# Substitutions at the interface of a minibinder with a glutathione transferase

The target is a glutathione transferase from Alphaproteobacteria.

Target sequence: MSLTLHGAAYSAYTRIVRLVLEEKALAYEFEEIDFISEGMGQSAHPFAKVPVLAHNGQRFFETGPICLYLEEAAGGPALLPDDAAGRAQVRAAIAMLDHYIWPDIRELVTQQVFAPLAGGWPDDMLSERMEARLAKSLSAFAGHYGGGDWLVGDRFSLADCHFAPMMDYLMQTRQGLALMEERRALAAWWARMKKRDSLAATAFSLEAYPFAAKSGA

Starting binder sequence: MEVDEFDMDDLSESDRELYKVFVETFNEFVEEGKSLKALLEEMYQYVIDNGYPDPEETEQFFIVVIFNELI

Predicted complex (target, then binder):
Amino acid sequence: MSLTLHGAAYSAYTRIVRLVLEEKALAYEFEEIDFISEGMGQSAHPFAKVPVLAHNGQRFFETGPICLYLEEAAGGPALLPDDAAGRAQVRAAIAMLDHYIWPDIRELVTQQVFAPLAGGWPDDMLSERMEARLAKSLSAFAGHYGGGDWLVGDRFSLADCHFAPMMDYLMQTRQGLALMEERRALAAWWARMKKRDSLAATAFSLEAYPFAAKSGA
Amino acid sequence: MEVDEFDMDDLSESDRELYKVFVETFNEFVEEGKSLKALLEEMYQYVIDNGYPDPEETEQFFIVVIFNELI
């Protein structure tokens, strides 16, 4: 009862930590920061980022380190394998998502989801470039991961929690749907991931936020 | 928050100037811990004060850029 997560429900990296908390069946409080009305300084992170985990009077920063802390300190079902090679593969998948996949998903989603939500129009040329880049990066990723029941082999892991919020965003776009039609192993993975209670428990609606309502737009 | 350098090359001189001011103001507001609402209000007034067309459409663009950083 001493875990508190500070962040935003729409933040992919906040949601990664929430998925880990839910999958480990840990009780926690979620304290959402109102960046629109209250300001960026409401985060305790040295660089004004989210998420921040508070546990027993200590603060922990950065999604990867936070999730590894939860593996070591908080109990619940393990989300990393016991062997060094397996742990290395999970960490490698996460690093590839962070470096080669998420930046392009973020930009595509910004254009295809957030621009219309704010009353504007997507940049179609930028969206086409992001789709082309994702076609390459997702194919390269799928060549190594996602061939089993879960992203890294047949055991659910931190890699699955890491990709799920990114994929949830991607699949809200026409381009994401088209990309997954060509990548059946990843599509099957997403279908399995969507059935997990953790994904439902961390769902959010962008329409619930003032900046998405017409009063903000 | 970072801008694609190629996209900057496609902008008019006026649009490049506006985008630079937005980035500088955003960074100042982050450093000072100010709200994104306050940022949007200041940038809206800047757009009006400097005679840019379509202030509401320009504000919508700023909202989109901010969201890119938040998600």
């Amino acid at each position: 009862m001493s875990l508190t997560l500070h962040g935003a429900a729409y933040s992919a990296y906040t949601r990664i930590v929430r998925l880990v908390l839910e999958e480990k069946a840990l009780a926690y409080e979620f304290e959402e920061i109102d960046f629109i009305s209250e300001g960026m300084g409401q985060s305790a992170h040295p660089f004004a980022k989210v998420p921040v985990l508070a546990h027993n009077g200590q603060r922990f920063f950065e999604t990867g380190p936070i999730c590894l802390y939860l593996e070591e300190a908080a109990g619940g079902p393990a989300l990393l394998p016991d062997d060094a090679a397996g742990r290395a593969q999970v960490r490698a998948a996460i690093a590839m998502l962070d470096h080669y996949i998420w930046p392009d998903i973020r930009e595509l989603v910004t254009q295809q989801v957030f621009a219309p939500l704010a009353g504007g129009w997507p940049d179609d040329m930028l969206s086409e470039r992001m789709e082309a880049r994702l076609a390459k990066s997702l194919s390269a990723f799928a060549g190594h991961y996602g061939g089993g029941d879960w992203l890294v082999g047949d055991r659910f892991s931190l890699a699955d929690c890491h990709f799920a919020p990114m994929m949830d965003y991607l699949m809200q776009t026409r381009q994401g749907l088209a990309l997954m039609e060509e990548r059946r192993a990843l599509a099957a993975w997403w279908a399995r991931m969507k059935k997990r209670d953790s994904l439902a428990a961390t769902a959010f609606s962008l329409e619930a936020y003032p900046f998405a309502a017409k009063s903000g737009a | 928050m970072e801008v694609d350098e190629f996209d900057m090359d496609d902008l008019s001189e006026s649009d490049r100037e506006l985008y630079k001011v937005f980035v500088e103001t955003f960074n100042e507001f982050v450093e000072e811990g100010k709200s994104l609402k306050a940022l949007l209000e200041e940038m809206y007034q800047y757009v009006i004060d400097n005679g840019y067309p379509d202030p509401e459409e320009t504000e919508q663009f700023f909202i989109v850029v901010i969201f890119n950083e938040l998600i």

All structures and effects on binding described here are computed rather than measured, and reflect how a structure prediction model judges each interface.

## The binder's helix 4

The first candidate carries N68R and is predicted to be neutral relative to the starting design, which serves as the parent until a candidate improves on it. Binder N68, in helix 4, lies against target R106 and T110 and hydrogen-bonds to E107 and T110. Arginine keeps the packing but replaces the hydrogen bonds with a salt bridge to target E107. Elsewhere, binder D4 gains a salt bridge to target R106, while binder S35 loses touch with target S37. These exchanges appear to balance, and the substitution is not kept.

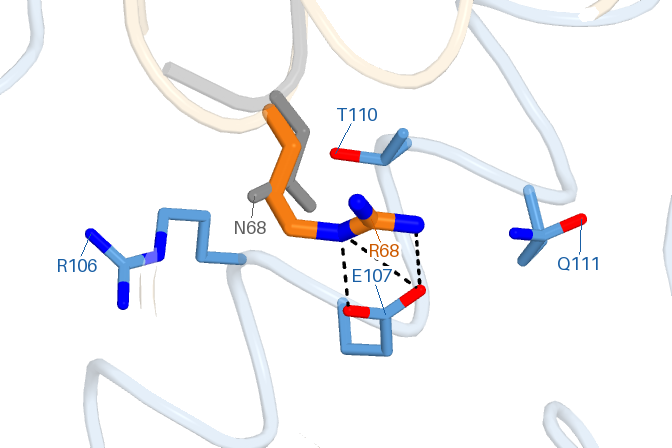
N68R beside target R106, E107 and T110, with the old side chain in gray, the new one in orange and target residues in blue. Only one of the repeated predictions is pictured each time, with dashes for its possible hydrogen bonds; the text goes by what most predictions agree on, which may be fewer bonds.

Next, F67L performs about as well as the parent in silico. The ring of binder F67 rests against target F114 and F211. Leucine is smaller but still hydrophobic, which might suffice beside these aromatic residues, although the model cannot place it reliably. Phenylalanine stays.

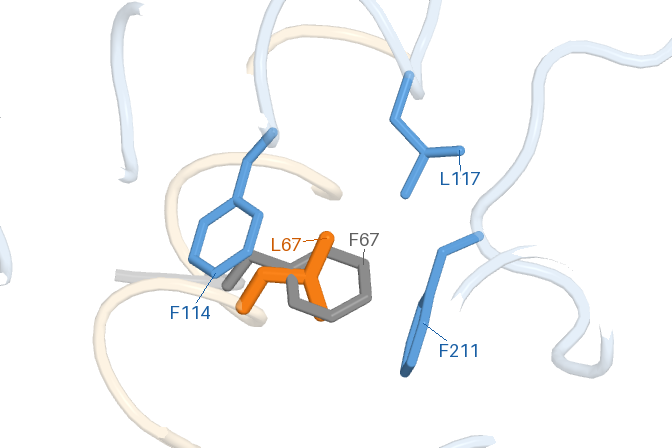
F67L with target F114, L117 and F211.

For V64I, the prediction is likewise neutral. Binder V64 meets target A115, and isoleucine adds a methylene group while preserving a branched, nonpolar side chain. Such a conservative change is plausibly tolerated, but its geometry remains uncertain, and the parent is unchanged.

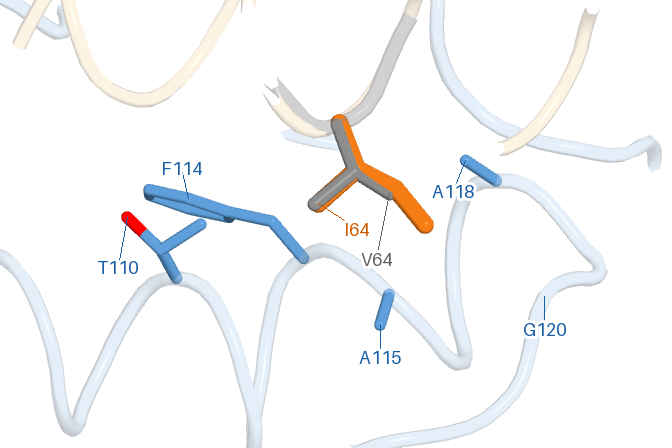
V64I among target T110, F114, A115 and A118.

Shortening an amide side chain in the same helix, Q60N, makes no appreciable difference to predicted binding. Binder Q60 touches target G119, whereas asparagine lies against G120 and W121 and hydrogen-bonds to the W121 backbone. The binder also shifts: its V64 moves from target A115 to T110 and Q111, and its F67 reaches target A118, but backbone hydrogen bonds to target M40 and F35 are lost. Gains along helix 4 may thus be offset elsewhere, and Q60N is set aside.

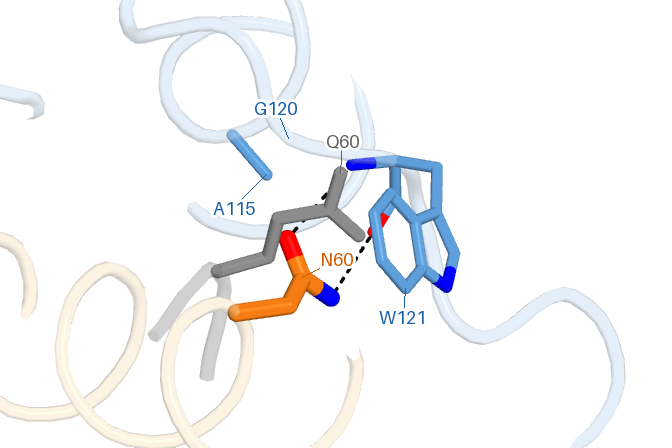
Q60N near target A115, G120 and W121, with the old binder laid onto the new pose.

## The start of helix 3 and the C-terminal region

In helix 3, L36R is predicted to be deleterious. Binder L36 nestles against target F35 and I36, and its backbone hydrogen-bonds to theirs. No dependable arrangement emerges for the arginine candidate, but a charged guanidinium group is probably a poor partner for this nonpolar patch. Leucine is retained.

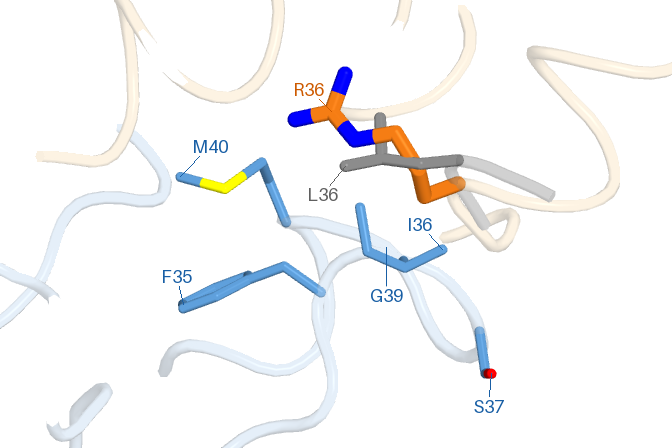
L36R beside target F35, I36 and M40.

The pair S35R+V64I underperforms in silico and is dropped. In the parent, binder S35 sits in the loop before helix 3 and touches target S37, while binder V64 meets target A115. Neither replacement can be located with confidence. Because V64I alone is neutral, suspicion falls on the bulky arginine, although an effect of the combination cannot be excluded.

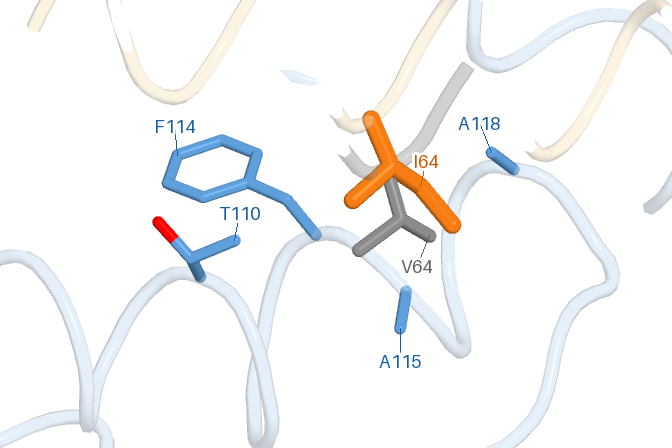
The V64I substitution of this pair, with target T110, F114, A115 and A118.

At the C terminus, L70W+I71W is predicted to weaken binding. Binder L70 contacts target Y10 and F35. Binder I71 forms a backbone hydrogen bond with target A12 and is surrounded by target W102, R106, V109, F114 and Y169. This enclosed setting may lack room for indole rings, but the candidate's structure is uncertain and the two substitutions cannot be judged separately. Neither is adopted.

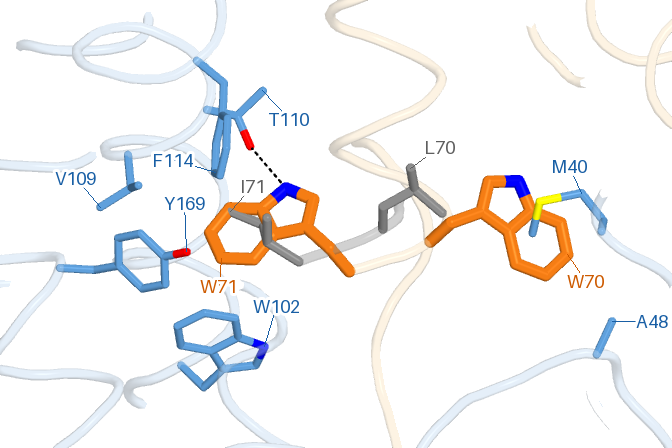
L70W+I71W with target M40, W102, V109, F114 and Y169.

With N68H, the computed outcome is level with the parent. Histidine lies against target R106, E107 and T110, keeps a hydrogen bond to E107 and adds a backbone-mediated one to R106, while the bond to T110 disappears. Binder D4 again pairs with target R106. Together with N68R, this suggests that the position accepts several polar side chains without a clear preference. Asparagine remains.

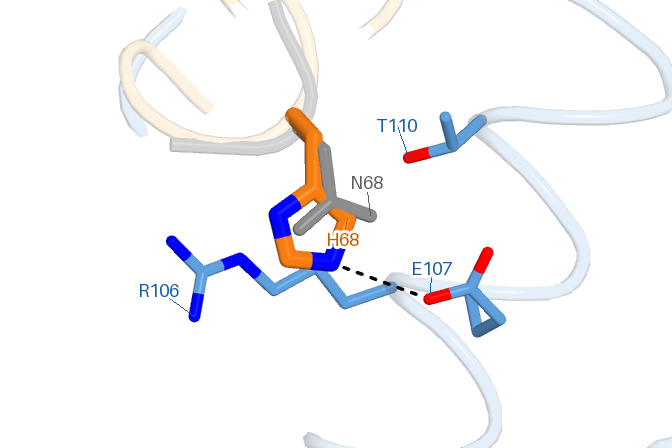
N68H beside target R106, E107 and T110.

Combining substitutions in helices 3 and 4, L36E+V64W is deleterious in the prediction and is discarded. It puts a carboxylate where binder L36 meets target F35 and I36, and a large ring where binder V64 meets target A115. The model settles on no reliable binding mode. A penalty for charge at position 36 would agree with L36R, but crowding by tryptophan could also contribute.

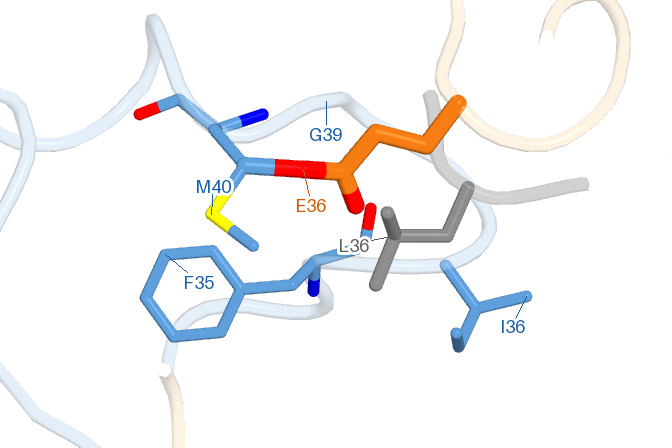
The L36E substitution with target F35, I36, G39 and M40.

## The middle of helix 4 and the chain ends

The I63K candidate outperforms the parent in silico and replaces it. Binder I63 touches target A118, whereas lysine extends to target F114 and F211; elsewhere, binder L36 loses its packing against target I36. No salt bridge appears. One reading is that the long, flexible lysine lays its methylene groups along the aromatic rings while leaving its charge in solvent.

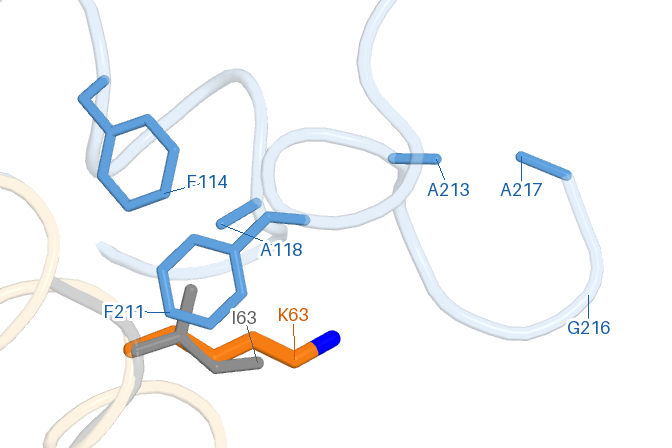
I63K among target F114, A118, F211 and A213.

On this new parent, I66V is predicted to be deleterious. Binder I66, about a helical turn from K63, also leans on target F211. Valine is shorter by one carbon and may cover that ring less well, though the modelled complex is too uncertain to show this. Isoleucine is kept.

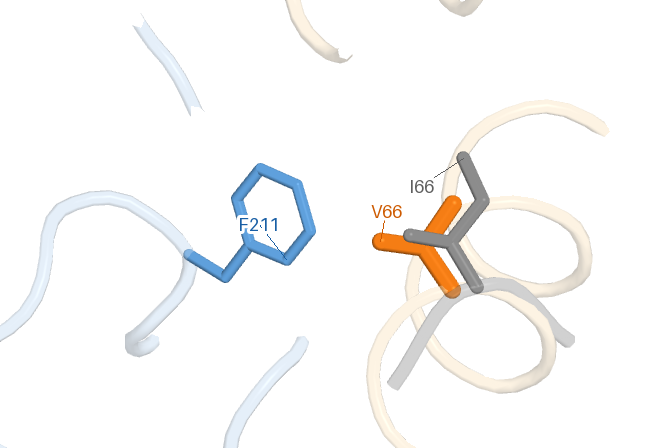
I66V beside target F211.

Altering both ends of the chain, D4W+I71F underperforms by a wide margin in silico and is not carried forward. Binder D4, in the N-terminal loop, only grazes target R106, while binder I71 sits among target W102, R106 and Y169 and bonds to the backbone of A12. Neither new ring has a trustworthy placement. Both candidates with an aromatic residue at position 71 fare poorly, which suggests limited space, but each carries a second substitution that could be responsible.

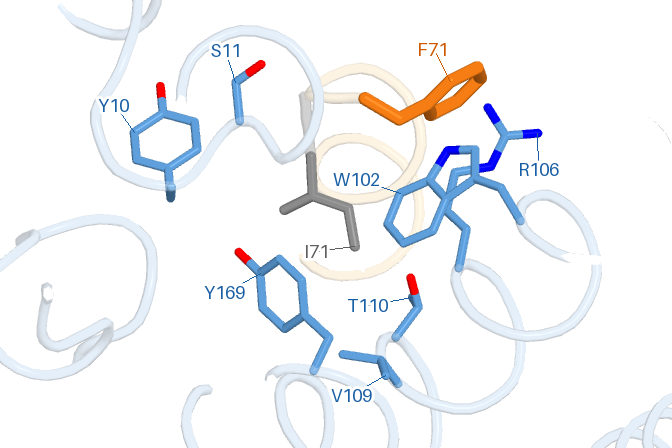
I71F near target W102, R106, V109 and Y169, with the candidate laid onto the earlier design's pose.

## Helix 1 and the target surface from A118 to R133

In helix 1, D7Y is predicted to be strongly beneficial. Binder D7 forms a salt bridge with target R129 in the starting design but has no stable partner in the current parent. Tyrosine hydrogen-bonds to target E107 and packs against E107 and L126, and the neighbouring binder F6 gains contacts with target L126, M130 and R133. A ring tipped with a hydroxyl suits this mixed polar and nonpolar surface, and the size of the gain may reflect closer engagement of the helix as a whole. D7Y joins I63K in the parent.

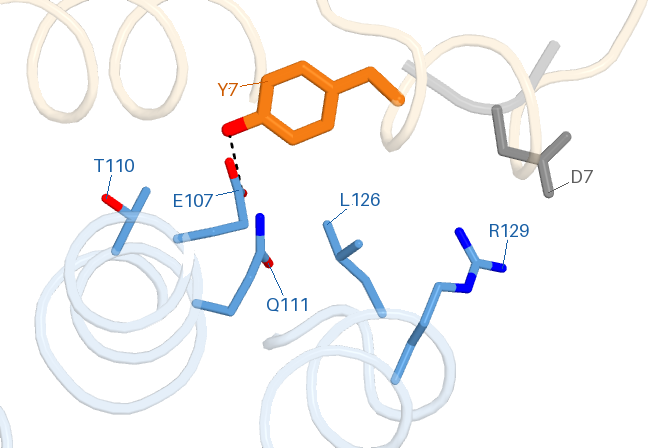
D7Y with target E107, L126 and R129.

Adding a hydroxyl to the adjacent ring, F6Y, is neutral in silico. In the parent, binder F6 lies among target L126, R129, M130 and R133. Tyrosine preserves the packing with L126 and M130 and exchanges the rest for a hydrogen bond to R133. The ring common to both residues seems to matter most, and phenylalanine stays.

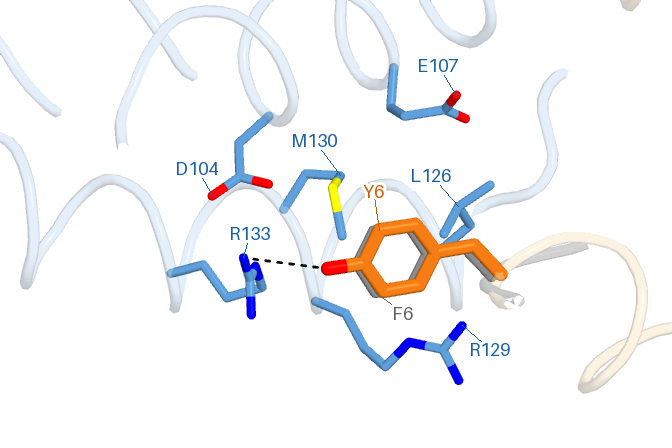
F6Y among target L126, R129, M130 and R133.

At the same position, F6P has a deleterious predicted effect. Proline gives up the ring's contacts and merely brushes target R129. Binder Y7 also loses its hold on target E107, and binder F67 parts from target Y209. Loss of aromatic surface is a likely cause, perhaps compounded by proline's constrained backbone disturbing the neighbouring tyrosine. The parent stands.

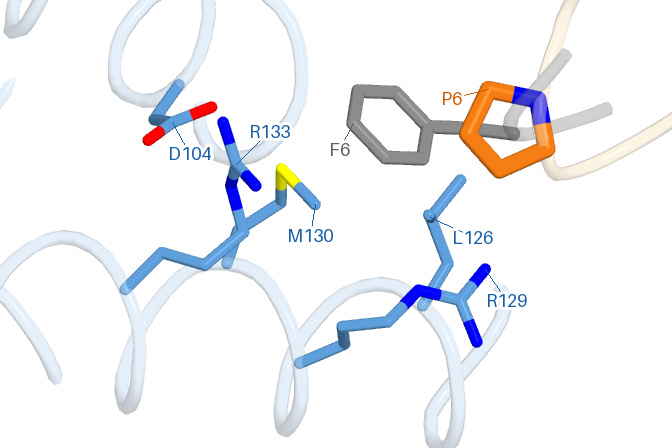
F6P with target L126, R129, M130 and R133.

The candidate D10I+Q60I outperforms in silico and becomes the parent. Binder D10, in helix 1, forms a salt bridge with target R129 but also lies near the negative charge of target D123. Isoleucine gives up both interactions and rests against D123. In helix 4, binder Q60 hydrogen-bonds to the backbone of target A118 in the outgoing parent, whereas I60 covers target A118, G119 and G120. Relief of repulsion and better packing over these small residues are both plausible, and neither substitution can be credited alone.

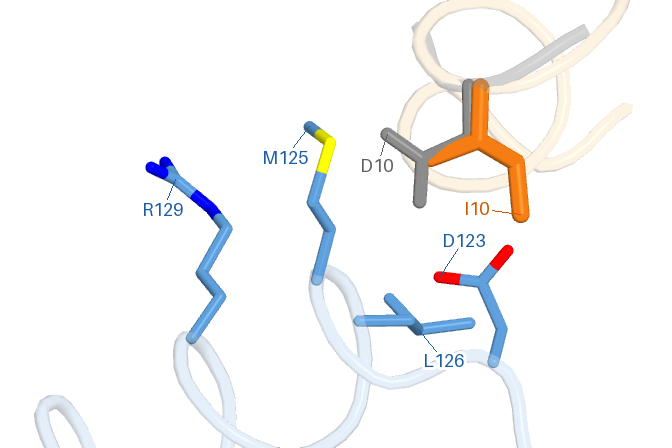
The D10I substitution with target D123, M125, L126 and R129.

## Positions facing target M40 and F211

Around the start of helix 3, K34Y+L36Y is predicted to be deleterious, and neither substitution is kept. Binder K34 only skims target G39 and M40; in the candidate, both Y34 and binder G33 form backbone hydrogen bonds with M40. Binder Y36 retains leucine's contacts with target F35, I36 and M40 and reaches F211, but loses the backbone bond to I36. Packing also disappears between binder K37 and target I36, and between binder L70 and target M40. The added bulk may displace interactions more valuable than those it creates, although the share of each tyrosine is unknown.

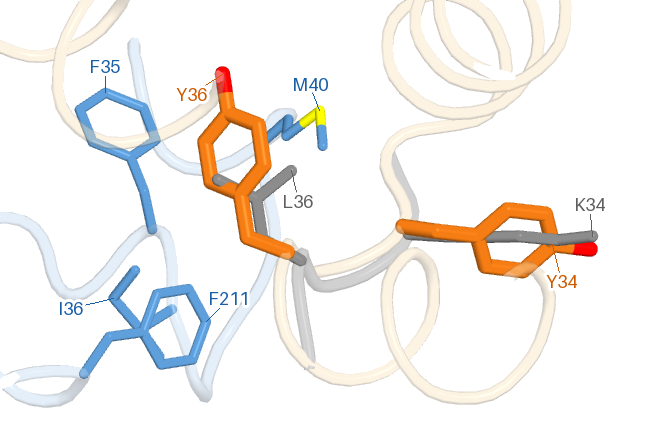
K34Y+L36Y beside target F35, I36, M40 and F211.

In helix 4, K63Y underperforms the parent in silico. Binder K63 lies against target F211, whereas tyrosine meets A213 instead. Binder F67 and I71 gain contacts with target F211 and F114, respectively, but binder L40 and V64 lose theirs with the same residues, and binder L36 loses its backbone bond to target F35. The rigid ring may fit less easily than lysine and unsettle the surrounding packing. Lysine is retained.

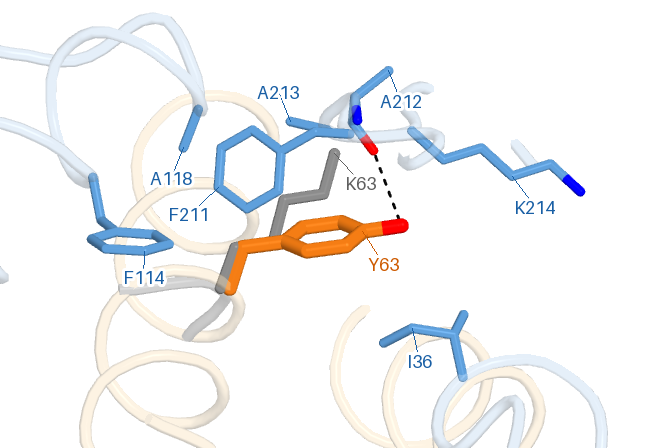
K63Y among target F114, A118, F211 and A213.

## The interface as a whole

The best design overall carries D7Y+D10I+Q60I+I63K. It far outperforms the starting design in silico, and its interface is predicted with confidence.

Final binder sequence: MEVDEFYMDILSESDRELYKVFVETFNEFVEEGKSLKALLEEMYQYVIDNGYPDPEETEIFFKVVIFNELI

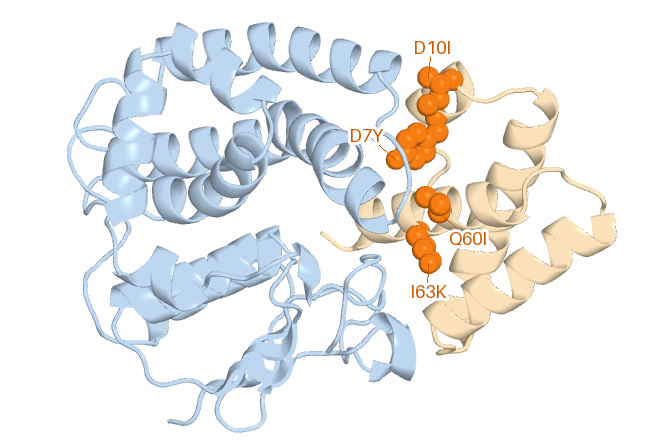
The final complex, with the target in pale blue, the binder in pale orange and the side chains that differ from the start as orange spheres.

The predictions favor a largely hydrophobic face along the binder's helix 4 and C terminus. Binder V64, I66 and F67 cover the surface around target F114 and F211, L70 meets target Y10, F35 and M40, and I71 fits among target W102, R106 and Y169. At binder position 63, flexible lysine is preferred to isoleucine or tyrosine. Position 68 accepts several polar residues, while positions 64 and 67 tolerate conservative nonpolar replacements.

On helix 1, the predictions favor an aromatic ring at position 6 against target L126 and M130, and a tyrosine at position 7 that both packs and hydrogen-bonds to target E107. Isoleucines at binder positions 10 and 60 are favored as a pair. At the start of helix 3, leucine is the preferred residue at position 36, where it combines nonpolar packing with backbone hydrogen bonds to target F35 and I36.

The same predictions argue against proline at binder position 6, arginine at 36 and a shorter side chain at 66. Less certainly, because the evidence comes from paired substitutions, they disfavor glutamate at 36, arginine at 35 and large aromatic residues near the start of helix 3 or at the C terminus. A new hydrogen bond or salt bridge does not by itself improve predicted binding, so each added contact is best weighed against those it displaces.